# Building an antibody interface against ribosomal protein bL17

The target is bL17, a protein of the large ribosomal subunit, from Flavobacteriales incertae sedis. The site combines helical residues with two loop stretches, offering aromatic, aliphatic and charged side chains to an antibody Fv.

Target sequence: MRHKKKINHLGRKVGHRKNLIANMACSLITNKSNSINTTLSKAKELRKFIEPLFTISKNNNTHSHRILFSYLKSKFAIYHLFKNITPKIIERYGGYTRIIKIGSRLGDGAKTAIIELVV

Starting heavy and light chains: VH: EVQLVESGGGVVQPGRSLRLSCAASGFTISDDYMHWVRQAPGKGLEWVAVIFGVGSFKYYADSVKGRFTISRDNSKSTLYLQMNNLRAEDTAVYYCARSSYYGSGGGGTASLHNFYWGQGTLVTVSS VL: QSVLTQPPSVSAAPGQKVTISCSGSSSNAGSVRVSWYQQLPGTAPKLLIYDNNRRPSGIPDRFSGSKSGTSATLGITGLQTGDEADYYCGTRKKGKMSRVFGGGTKLTVL

In silico complex, binder last:
């Protein structure tokens, strides 16, 4: 009870959400289809997170690698990003992803969507 | 000022090897795309290979894949082309070239085909 | 594979205008940017035009570039005898960092 106001609990909740979005970003980058099925809310949040990172990836230098690692936390995802994603998007100016609404889940009625790379 | 100076060309017999070097100055070689492009006597330009990025990503033309290896030493600002199992059709002037990406937010436009060229080094493969 | 096609030669008199075409397949060249290079006799190539239509510093405005679909054009006005050279277009292969050049066009100033 004495610890419920600790910054740890607030920082942990924020950190948990950020880690979830970062893990989803790594999955989008590394999976074969470059596509994720998730809730519409998470798809929108992922787009806001990943689109700036795709812009940064166009400059394949040490500075960009450092920034990308600070967000993605995965050297494997960064390798895949530069090897496979960047060549497909490097001449686009934003709009690297699209969201396709699928509809509601039967269980809880949550709106679902696919977020995927535009090539 | 940017300078690219190629060396290591010469006359070799078919089946032999050569290593070309390109000394770079005026920029950080690891920040850019570094290329080899060749030109057979009286012929057009043929792209050979590129190396780029911290992970040293590489692409090769089909005509040299498996025989040529592009590499660099960032501490020496030097690009290399290891050419193995040379053939008569590899006879050419070999150019070192750089290209770079400029972000759109700084008032420039994105381009990856903005080559700055060295003066070339001649490789002759003949018996 | 991507192929960039240029006429093998063009000619015009001093002071005139000439255009040099560069065309690729619609499936490969449509979204990538085109650059143009000048190669004077006995010298290395030099960048004339990048990003379809932009001139680097030091290139006079009588050199121009354009692109429509999979076809690109280099325009040279006010031709001078010093413009006599080989001209190459170049692109990136779509989705890859590989490059491809056109076969080159020899410009003769008569």
């Amino acid at each position: 009870m004495r610890h419920k106001k600790k910054i740890n609990h607030l920082g942990r909740k924020v950190g948990h959400r950020k880690n979830l979005i970062a893990n989803m970003a790594c999955s989008l980058i590394t999976n074969k289809s470059n596509s994720i099925n998730t809730t519409l809310s998470k798809a929108k949040e992922l787009r806001k997170f990943i689109e700036p990172l795709f812009t940064i990836s166009k400059n394949n230098n040490t500075h960009s690698h450092r920034i990308l690692f600070s967000y993605l936390k995965s050297k494997f995802a960064i390798y895949h990003l530069f090897k496979n994603i960047t060549p497909k998007i490097i001449e686009r100016y934003g709009g690297y992803t699209r969201i396709i609404k699928i509809g509601s889940r039967l269980g809880d009625g949550a709106k679902t969507a696919i977020i995927e790379l535009v090539v | 000022e940017v300078q690219l100076v190629e060396s290591g060309g010469g006359v070799v017999q078919p089946g032999r090897s050569l290593r070309l070097s390109c000394a770079a100055s005026g920029f950080t070689i690891s920040d850019d795309y570094m290329h080899w492009v060749r030109q057979a006597p009286g012929k057009g330009l043929e792209w050979v290979a590129v190396i780029f990025g911290v992970g040293s990503f590489k692409y090769y033309a089909d005509s040299v894949k498996g025989r040529f290896t592009i590499s660099r030493d960032n501490s020496k600002s030097t690009l290399y082309l290891q050419m193995n199992n040379l053939r008569a059709e590899d006879t050419a002037v070999y150019y070192c070239a750089r290209s770079s990406y400029y972000g759109s937010g700084g008032g420039g436009t994105a381009s990856l085909h903005n080559f700055y060229w060295g003066q070339g080094t001649l490789v002759t493969v003949s018996s | 594979q991507s192929v960039l096609t240029q006429p093998p030669s063009v000619s015009a008199a001093p002071g005139q205008k000439v255009t040099i075409s560069c065309s690729g397949s619609s499936s490969n060249a449509g979204s990538v940017r085109v650059s143009w290079y000048q190669q004077l006799p006995g010298t290395a190539p030099k960048l004339l035009i990048y990003d379809n239509n932009r001139r680097p510093s030091g290139i006079p405005d009588r050199f121009s570039g354009s692109k429509s679909g999979t076809s690109a054009t280099l325009g040279i006005t006010g031709l001078q005898t010093g413009d006599e050279a080989d001209y190459y277009c170049g692109t990136r292969k779509k989705g890859k960092m590989s490059r491809v050049f056109g076969g080159g066009t020899k410009l003769t100033v008569l």

All structures and binding outcomes here are computed predictions, with no measured affinities behind them. Numbering runs sequentially along each chain, not by an antibody scheme. Each variant is made from, and compared with, the working design, meaning the best one so far.

## The heavy loops and light CDR-L1

The first variant is heavy G55→E, at a CDR-H2 glycine with no steady target contact. Its predicted grip on the target loosens. No reliable pose emerges, so contacts cannot tell us why, and the change is dropped.

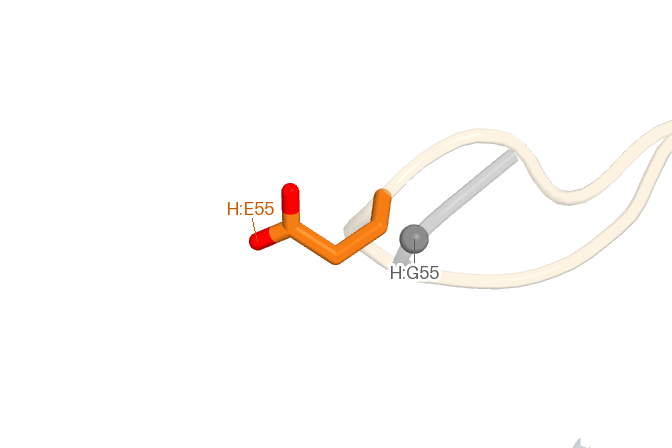
Heavy G55→E overlaid on the starting pose, with no target residue near enough to draw; in close-ups, old side chains are gray, new ones orange and target residues blue. Here and below, any dashes link polar atoms that lie close in one sampled model; some don't hold up in repeat predictions, and the text doesn't count them.

Heavy L112 in CDR-H3 rests against target I90. If we introduce L112→R, the prediction is looser binding. The placement becomes uncertain, but a charged group is plausibly a poor partner for isoleucine. Leucine stays.

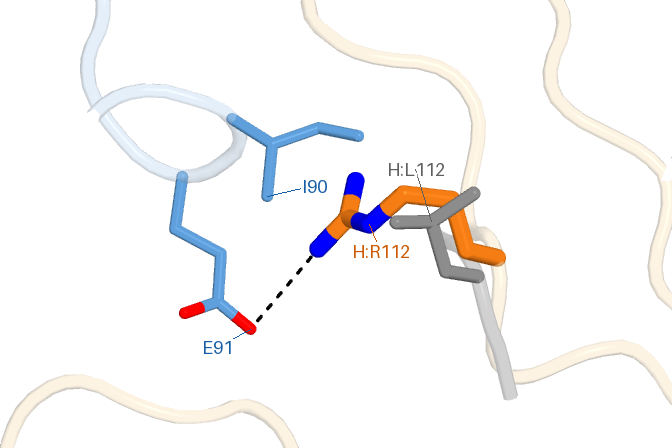
Heavy L112→R beside target I90 and E91.

Heavy G53 in CDR-H2 only grazes target N60. G53→R: a much worse binder, by prediction. There is no dependable pose to inspect; the loop may need glycine's small size or backbone freedom here.

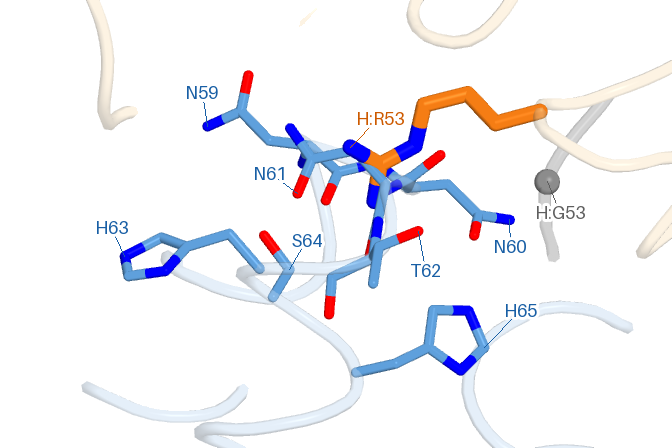
Heavy G53→R overlaid on the starting pose, near target N59 through H65.

Light R33 in CDR-L1 lies against target E91 and Y93, hydrogen bonding to Y93 and making a backbone hydrogen bond to E91. The binder bearing R33→N is expected to engage the target far less tightly than the working design. Its pose is unresolved. Asparagine probably lacks the reach to cover both residues, and it gives up a positive charge beside the glutamate.

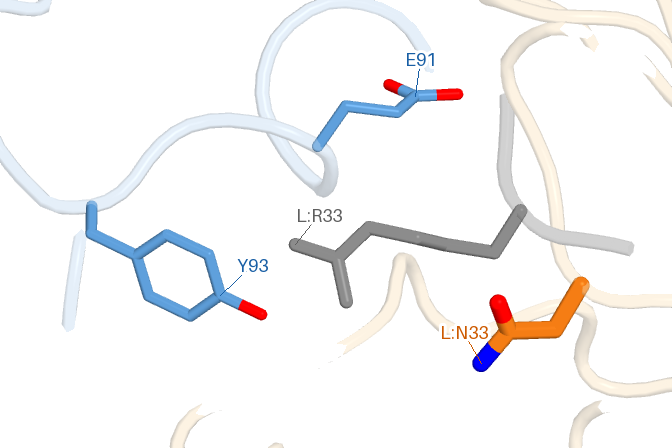
Light R33→N with target E91 and Y93.

## CDR-H3 and its neighboring loops

The next variant combines heavy G55→E, G108→R and A110→P. Neither glycine has a steady contact, while A110 brushes target I90 and Y93. Modeling suggests a large gain in affinity, and this becomes the working design.

Heavy E55 now hydrogen bonds to target N60 and H65 and leans on Y79. Heavy P110 sits against target K58 and I90, heavy R108 has no steady partner, and light M97 loses its contact with target I90. Proline may stiffen CDR-H3 while supplying a nonpolar surface, but no single change can take the credit. Since G55→E alone was unfavorable, any benefit from it appears to depend on its companions.

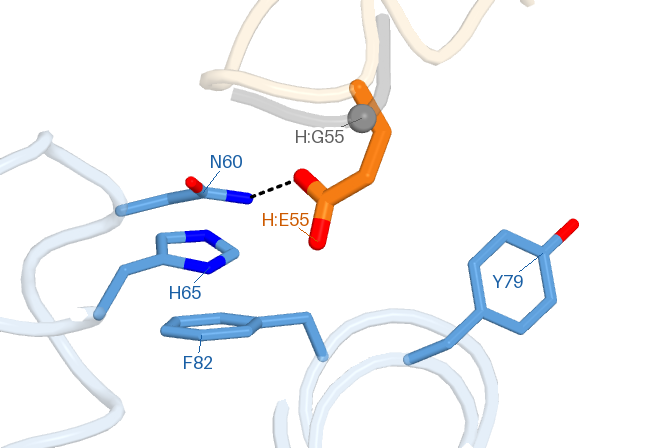
Heavy G55→E with target N60, H65, Y79 and F82.

Heavy R108→Y then replaces that unpartnered arginine. The predicted grip loosens sharply. The antibody adopts a different pose, with heavy Y108 hydrogen bonding to target K44 and lying against K44, I99 and K101. An exposed aromatic ring may favor this other patch; either way, new contacts need not mean a better design.

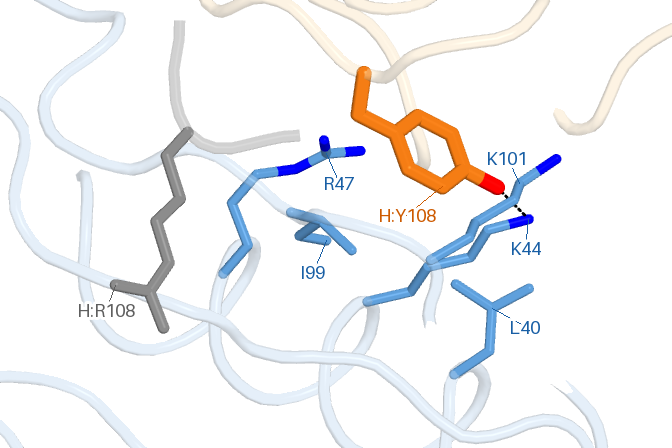
Heavy R108→Y near target K44, I99 and K101, with the working design overlaid on the variant's pose.

Heavy G53→Q, heavy Y101→Q and light G95→Q come together. Heavy G53 grazes target N60, heavy Y101 in CDR-H3 covers K58, N59 and I90, and light G95 in CDR-L3 skims P87 and K88. With these three, we should expect much looser binding. No convincing pose forms. Losing the ring or filling either glycine's space could be responsible.

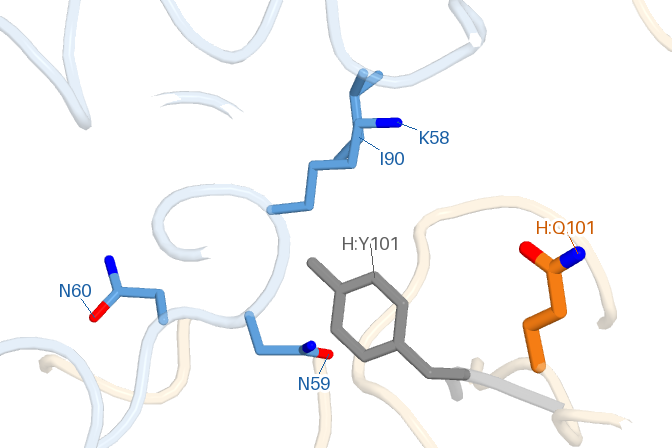
Heavy Y101→Q overlaid on the working design's pose, with target K58, N59, N60 and I90.

## CDR-H2 and the light loops

Heavy F57 nestles against target Y79, F82 and K83. F57→Y: a far worse predicted binder. The model cannot place it with confidence. Only a hydroxyl is added, which suggests that this largely nonpolar spot has no room or bonding partner for it.

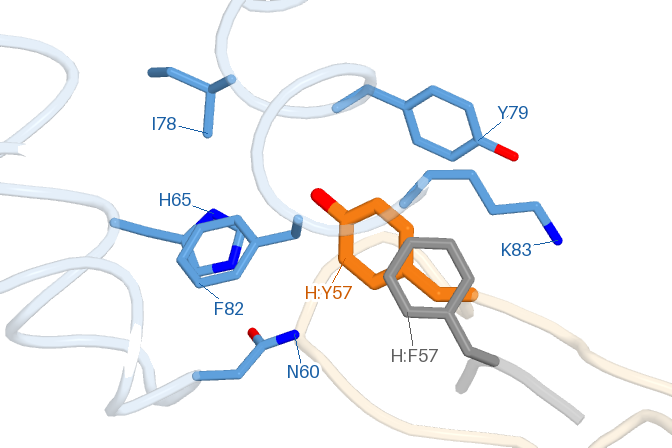
Heavy F57→Y near target Y79, F82 and K83.

Next are heavy G53→N, heavy Y59→F and light R92→Y. The two heavy residues only brush target N60 and K83, respectively. Light R92 in CDR-L3 forms a salt bridge with target E91 and a hydrogen bond to the P87 backbone. This binder is predicted to engage much less tightly than the working design.

It docks differently: heavy N53 grazes target K48 and P52, heavy F59 meets I56, and light Y92 rests on Y93. Losing the salt bridge is a reasonable suspect, although heavy G53 is also replaced.

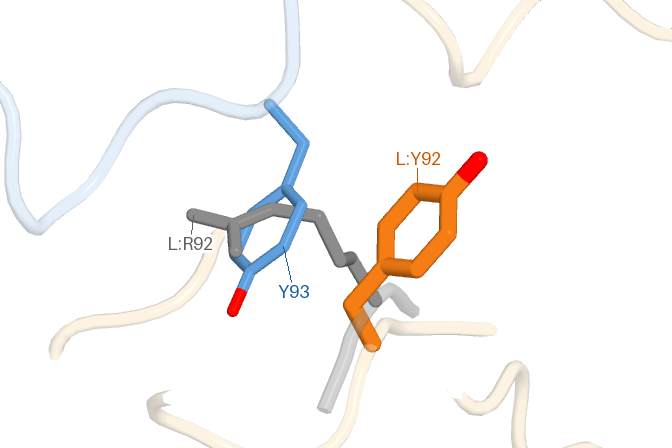
Light R92→Y beside target Y93, with the working design overlaid on the variant's pose.

Another variant carries heavy D31→V, heavy V54→H and light V32→E. Heavy D31 in CDR-H1 just reaches target N61. Heavy V54 fits against N61 and H65 with a backbone hydrogen bond to N60, and light V32 lies on target E91. Modeling indicates a large loss of affinity, without a trustworthy pose. Histidine may crowd the valine's niche, and the new glutamate may repel E91, but the effects cannot be separated.

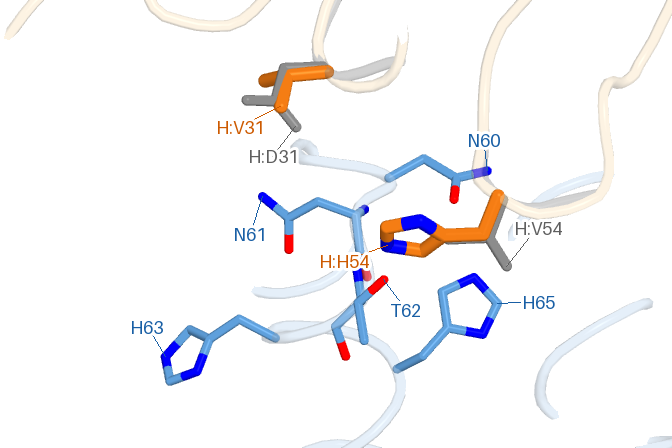
Heavy V54→H and D31→V overlaid on the working design's pose, near target N60, N61, T62 and H65.

Light K96→R alters a CDR-L3 residue in marginal contact with target P87. The computed grip loosens greatly. The pose shifts, leaving light R96 grazing target Y93, while light V32's packing and light R33's backbone hydrogen bond to target E91 both disappear. The charge is unchanged, so the bulkier tip may be what unseats CDR-L1.

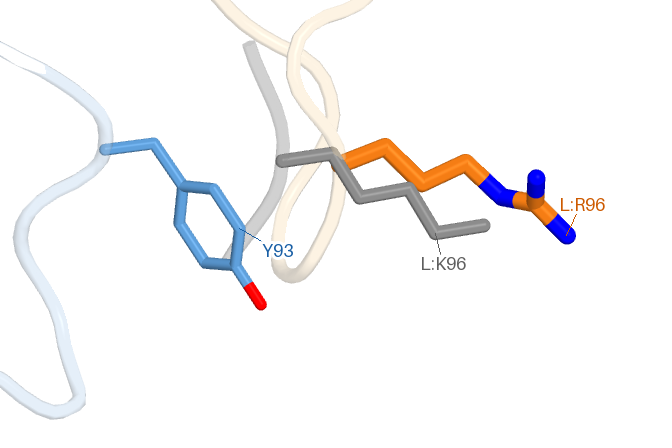
Light K96→R near target Y93, with the working design overlaid on the variant's pose.

Heavy F57→D, light R92→S and light G95→R alter, in order, the ring on target Y79, F82 and K83, the link to P87 and E91, and the glycine skimming P87 and K88. Introduce them together and the model gives much looser binding.

In a new pose, heavy D57 forms a salt bridge with target K88, light S92 hydrogen bonds to E91, and light R95 brushes V119. These polar contacts apparently cannot replace the original arrangement.

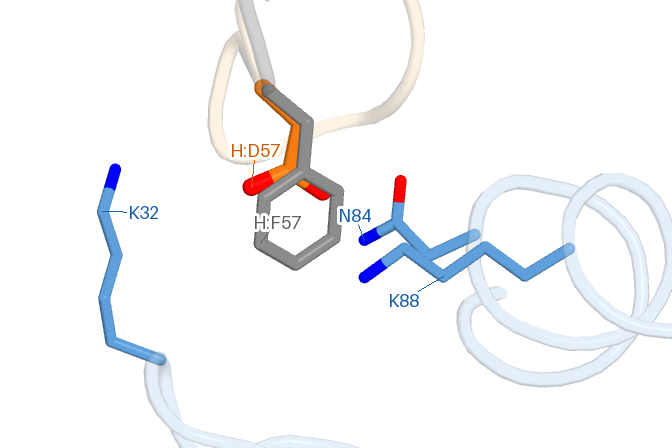
Heavy F57→D with target K32, N84 and K88, the working design overlaid on the variant's pose.

## CDR-H3 along the target's loops

Heavy T109 contacts target Y93, heavy P110 contacts K58 and I90, and light G95 sits at the edge of P87 and K88. Heavy T109→N, heavy P110→V and light G95→T: a much worse binder in the model. No pose is well supported. Releasing proline's backbone constraint could matter, as could either other change.

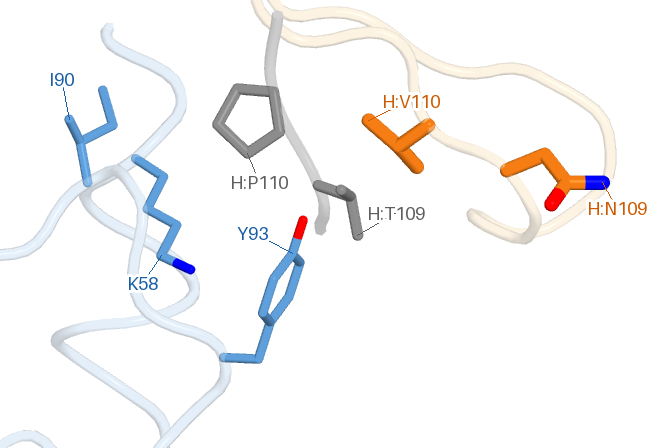
Heavy P110→V and T109→N overlaid on the working design's pose, with target K58, I90 and Y93.

Heavy G53→Q returns, joined by heavy Y101→E and G107→T. G53 grazes target N60, Y101 spans target K58, N59 and I90, and G107 has no steady contact. The resulting binder is predicted to engage far less tightly than the working design, and its placement is uncertain. Glutamate could in principle pair with target K58, but would poorly replace a ring against I90. Replacing G53 may also contribute.

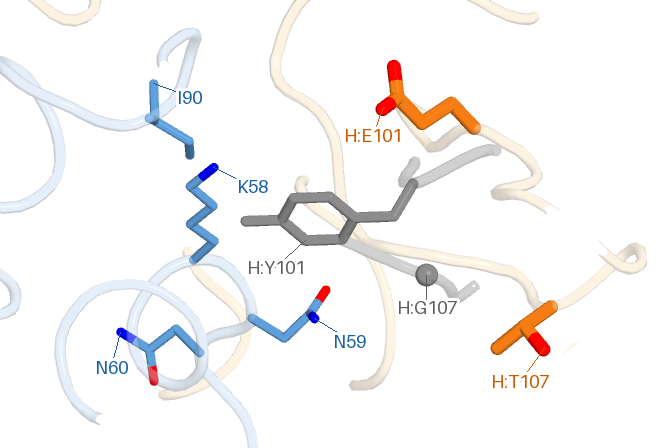
Heavy Y101→E and G107→T overlaid on the working design's pose, with target K58, N59, N60 and I90.

## The aromatic residues of CDR-H2

Heavy F57→M revisits the ring against target Y79, F82 and K83. Modeling suggests that the binder loses affinity, though less than with tyrosine. Methionine keeps all three contacts. Being nonpolar probably lets it occupy the spot, while its flexible chain fits less well than a flat ring.

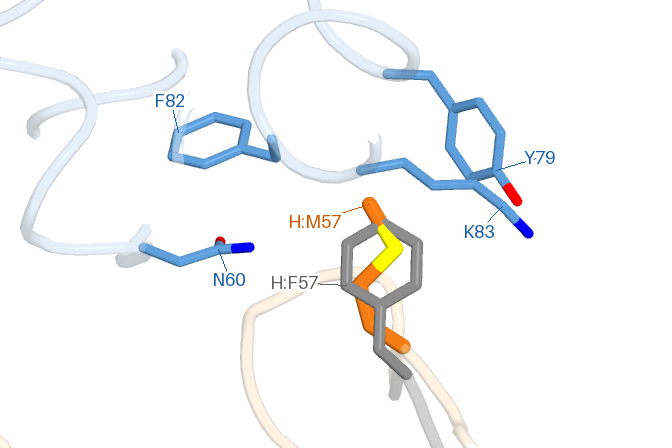
Heavy F57→M with target N60, Y79, F82 and K83.

Heavy F52→Y changes a residue with no steady target contact. The predicted grip tightens, and the change is kept. Y52 makes no steady contact either. Elsewhere, heavy Y101 leaves target K58 and N59, heavy Y102 picks up N59, and light M97 regains target I90. The hydroxyl may act indirectly by resettling neighboring loops, though the contacts do not show how.

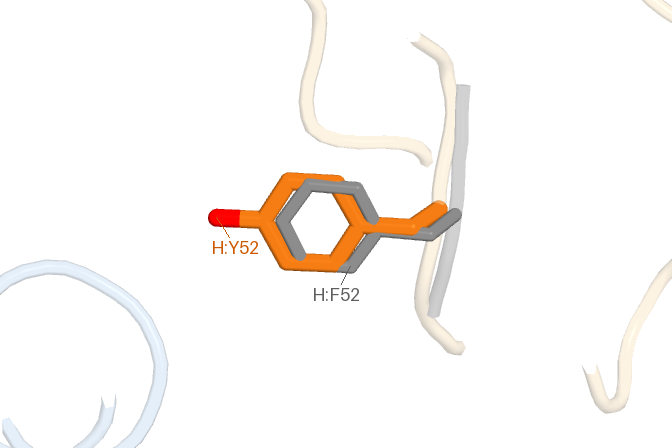
Heavy F52→Y, with no target residue close enough to draw.

## What this target wants

The best design carries heavy F52→Y, G55→E, G108→R and A110→P, with the light chain unchanged. It is predicted to bind far better than the start, and its interface is modeled with confidence.

Final sequences: VH: EVQLVESGGGVVQPGRSLRLSCAASGFTISDDYMHWVRQAPGKGLEWVAVIYGVESFKYYADSVKGRFTISRDNSKSTLYLQMNNLRAEDTAVYYCARSSYYGSGGGRTPSLHNFYWGQGTLVTVSS VL: QSVLTQPPSVSAAPGQKVTISCSGSSSNAGSVRVSWYQQLPGTAPKLLIYDNNRRPSGIPDRFSGSKSGTSATLGITGLQTGDEADYYCGTRKKGKMSRVFGGGTKLTVL

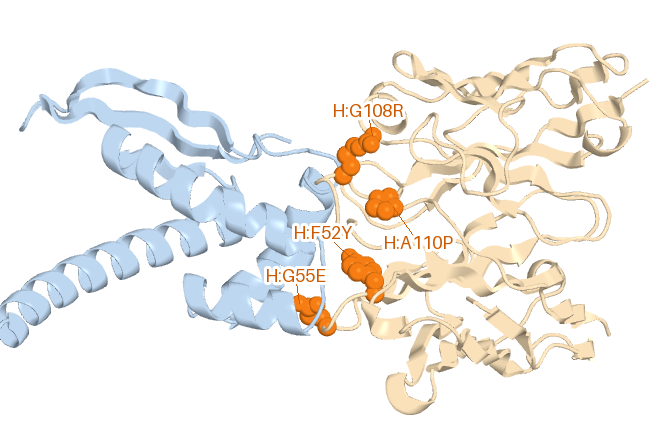
The final complex, with the target pale blue, the binder pale orange and side chains that differ from the start as orange spheres.

Along the target's helical face, the predictions favor a nonpolar ring at heavy F57 against Y79, F82 and K83. Compact heavy V54 sits by target N61 and H65, while heavy E55 hydrogen bonds to N60 and H65. Keep that glutamate together with heavy R108 and P110, and keep tyrosine at heavy 52.

Target I90 is served by nonpolar heavy L112 and light M97, and target K58 to N60 by the rings of heavy Y101 and Y102. Around target E91 and Y93, the models favor long, positive hydrogen bond donors at light R33 and R92, supported by light V32 and heavy H113.

The predictions argue against a hydroxyl or flexible chain at heavy 57, arginine at heavy 112 or light 96, tyrosine at heavy 108, and shortening light R33. Heavy G53 and light G95 are best left as glycine: every variant replacing either is predicted to bind much worse, although only G53 was changed on its own.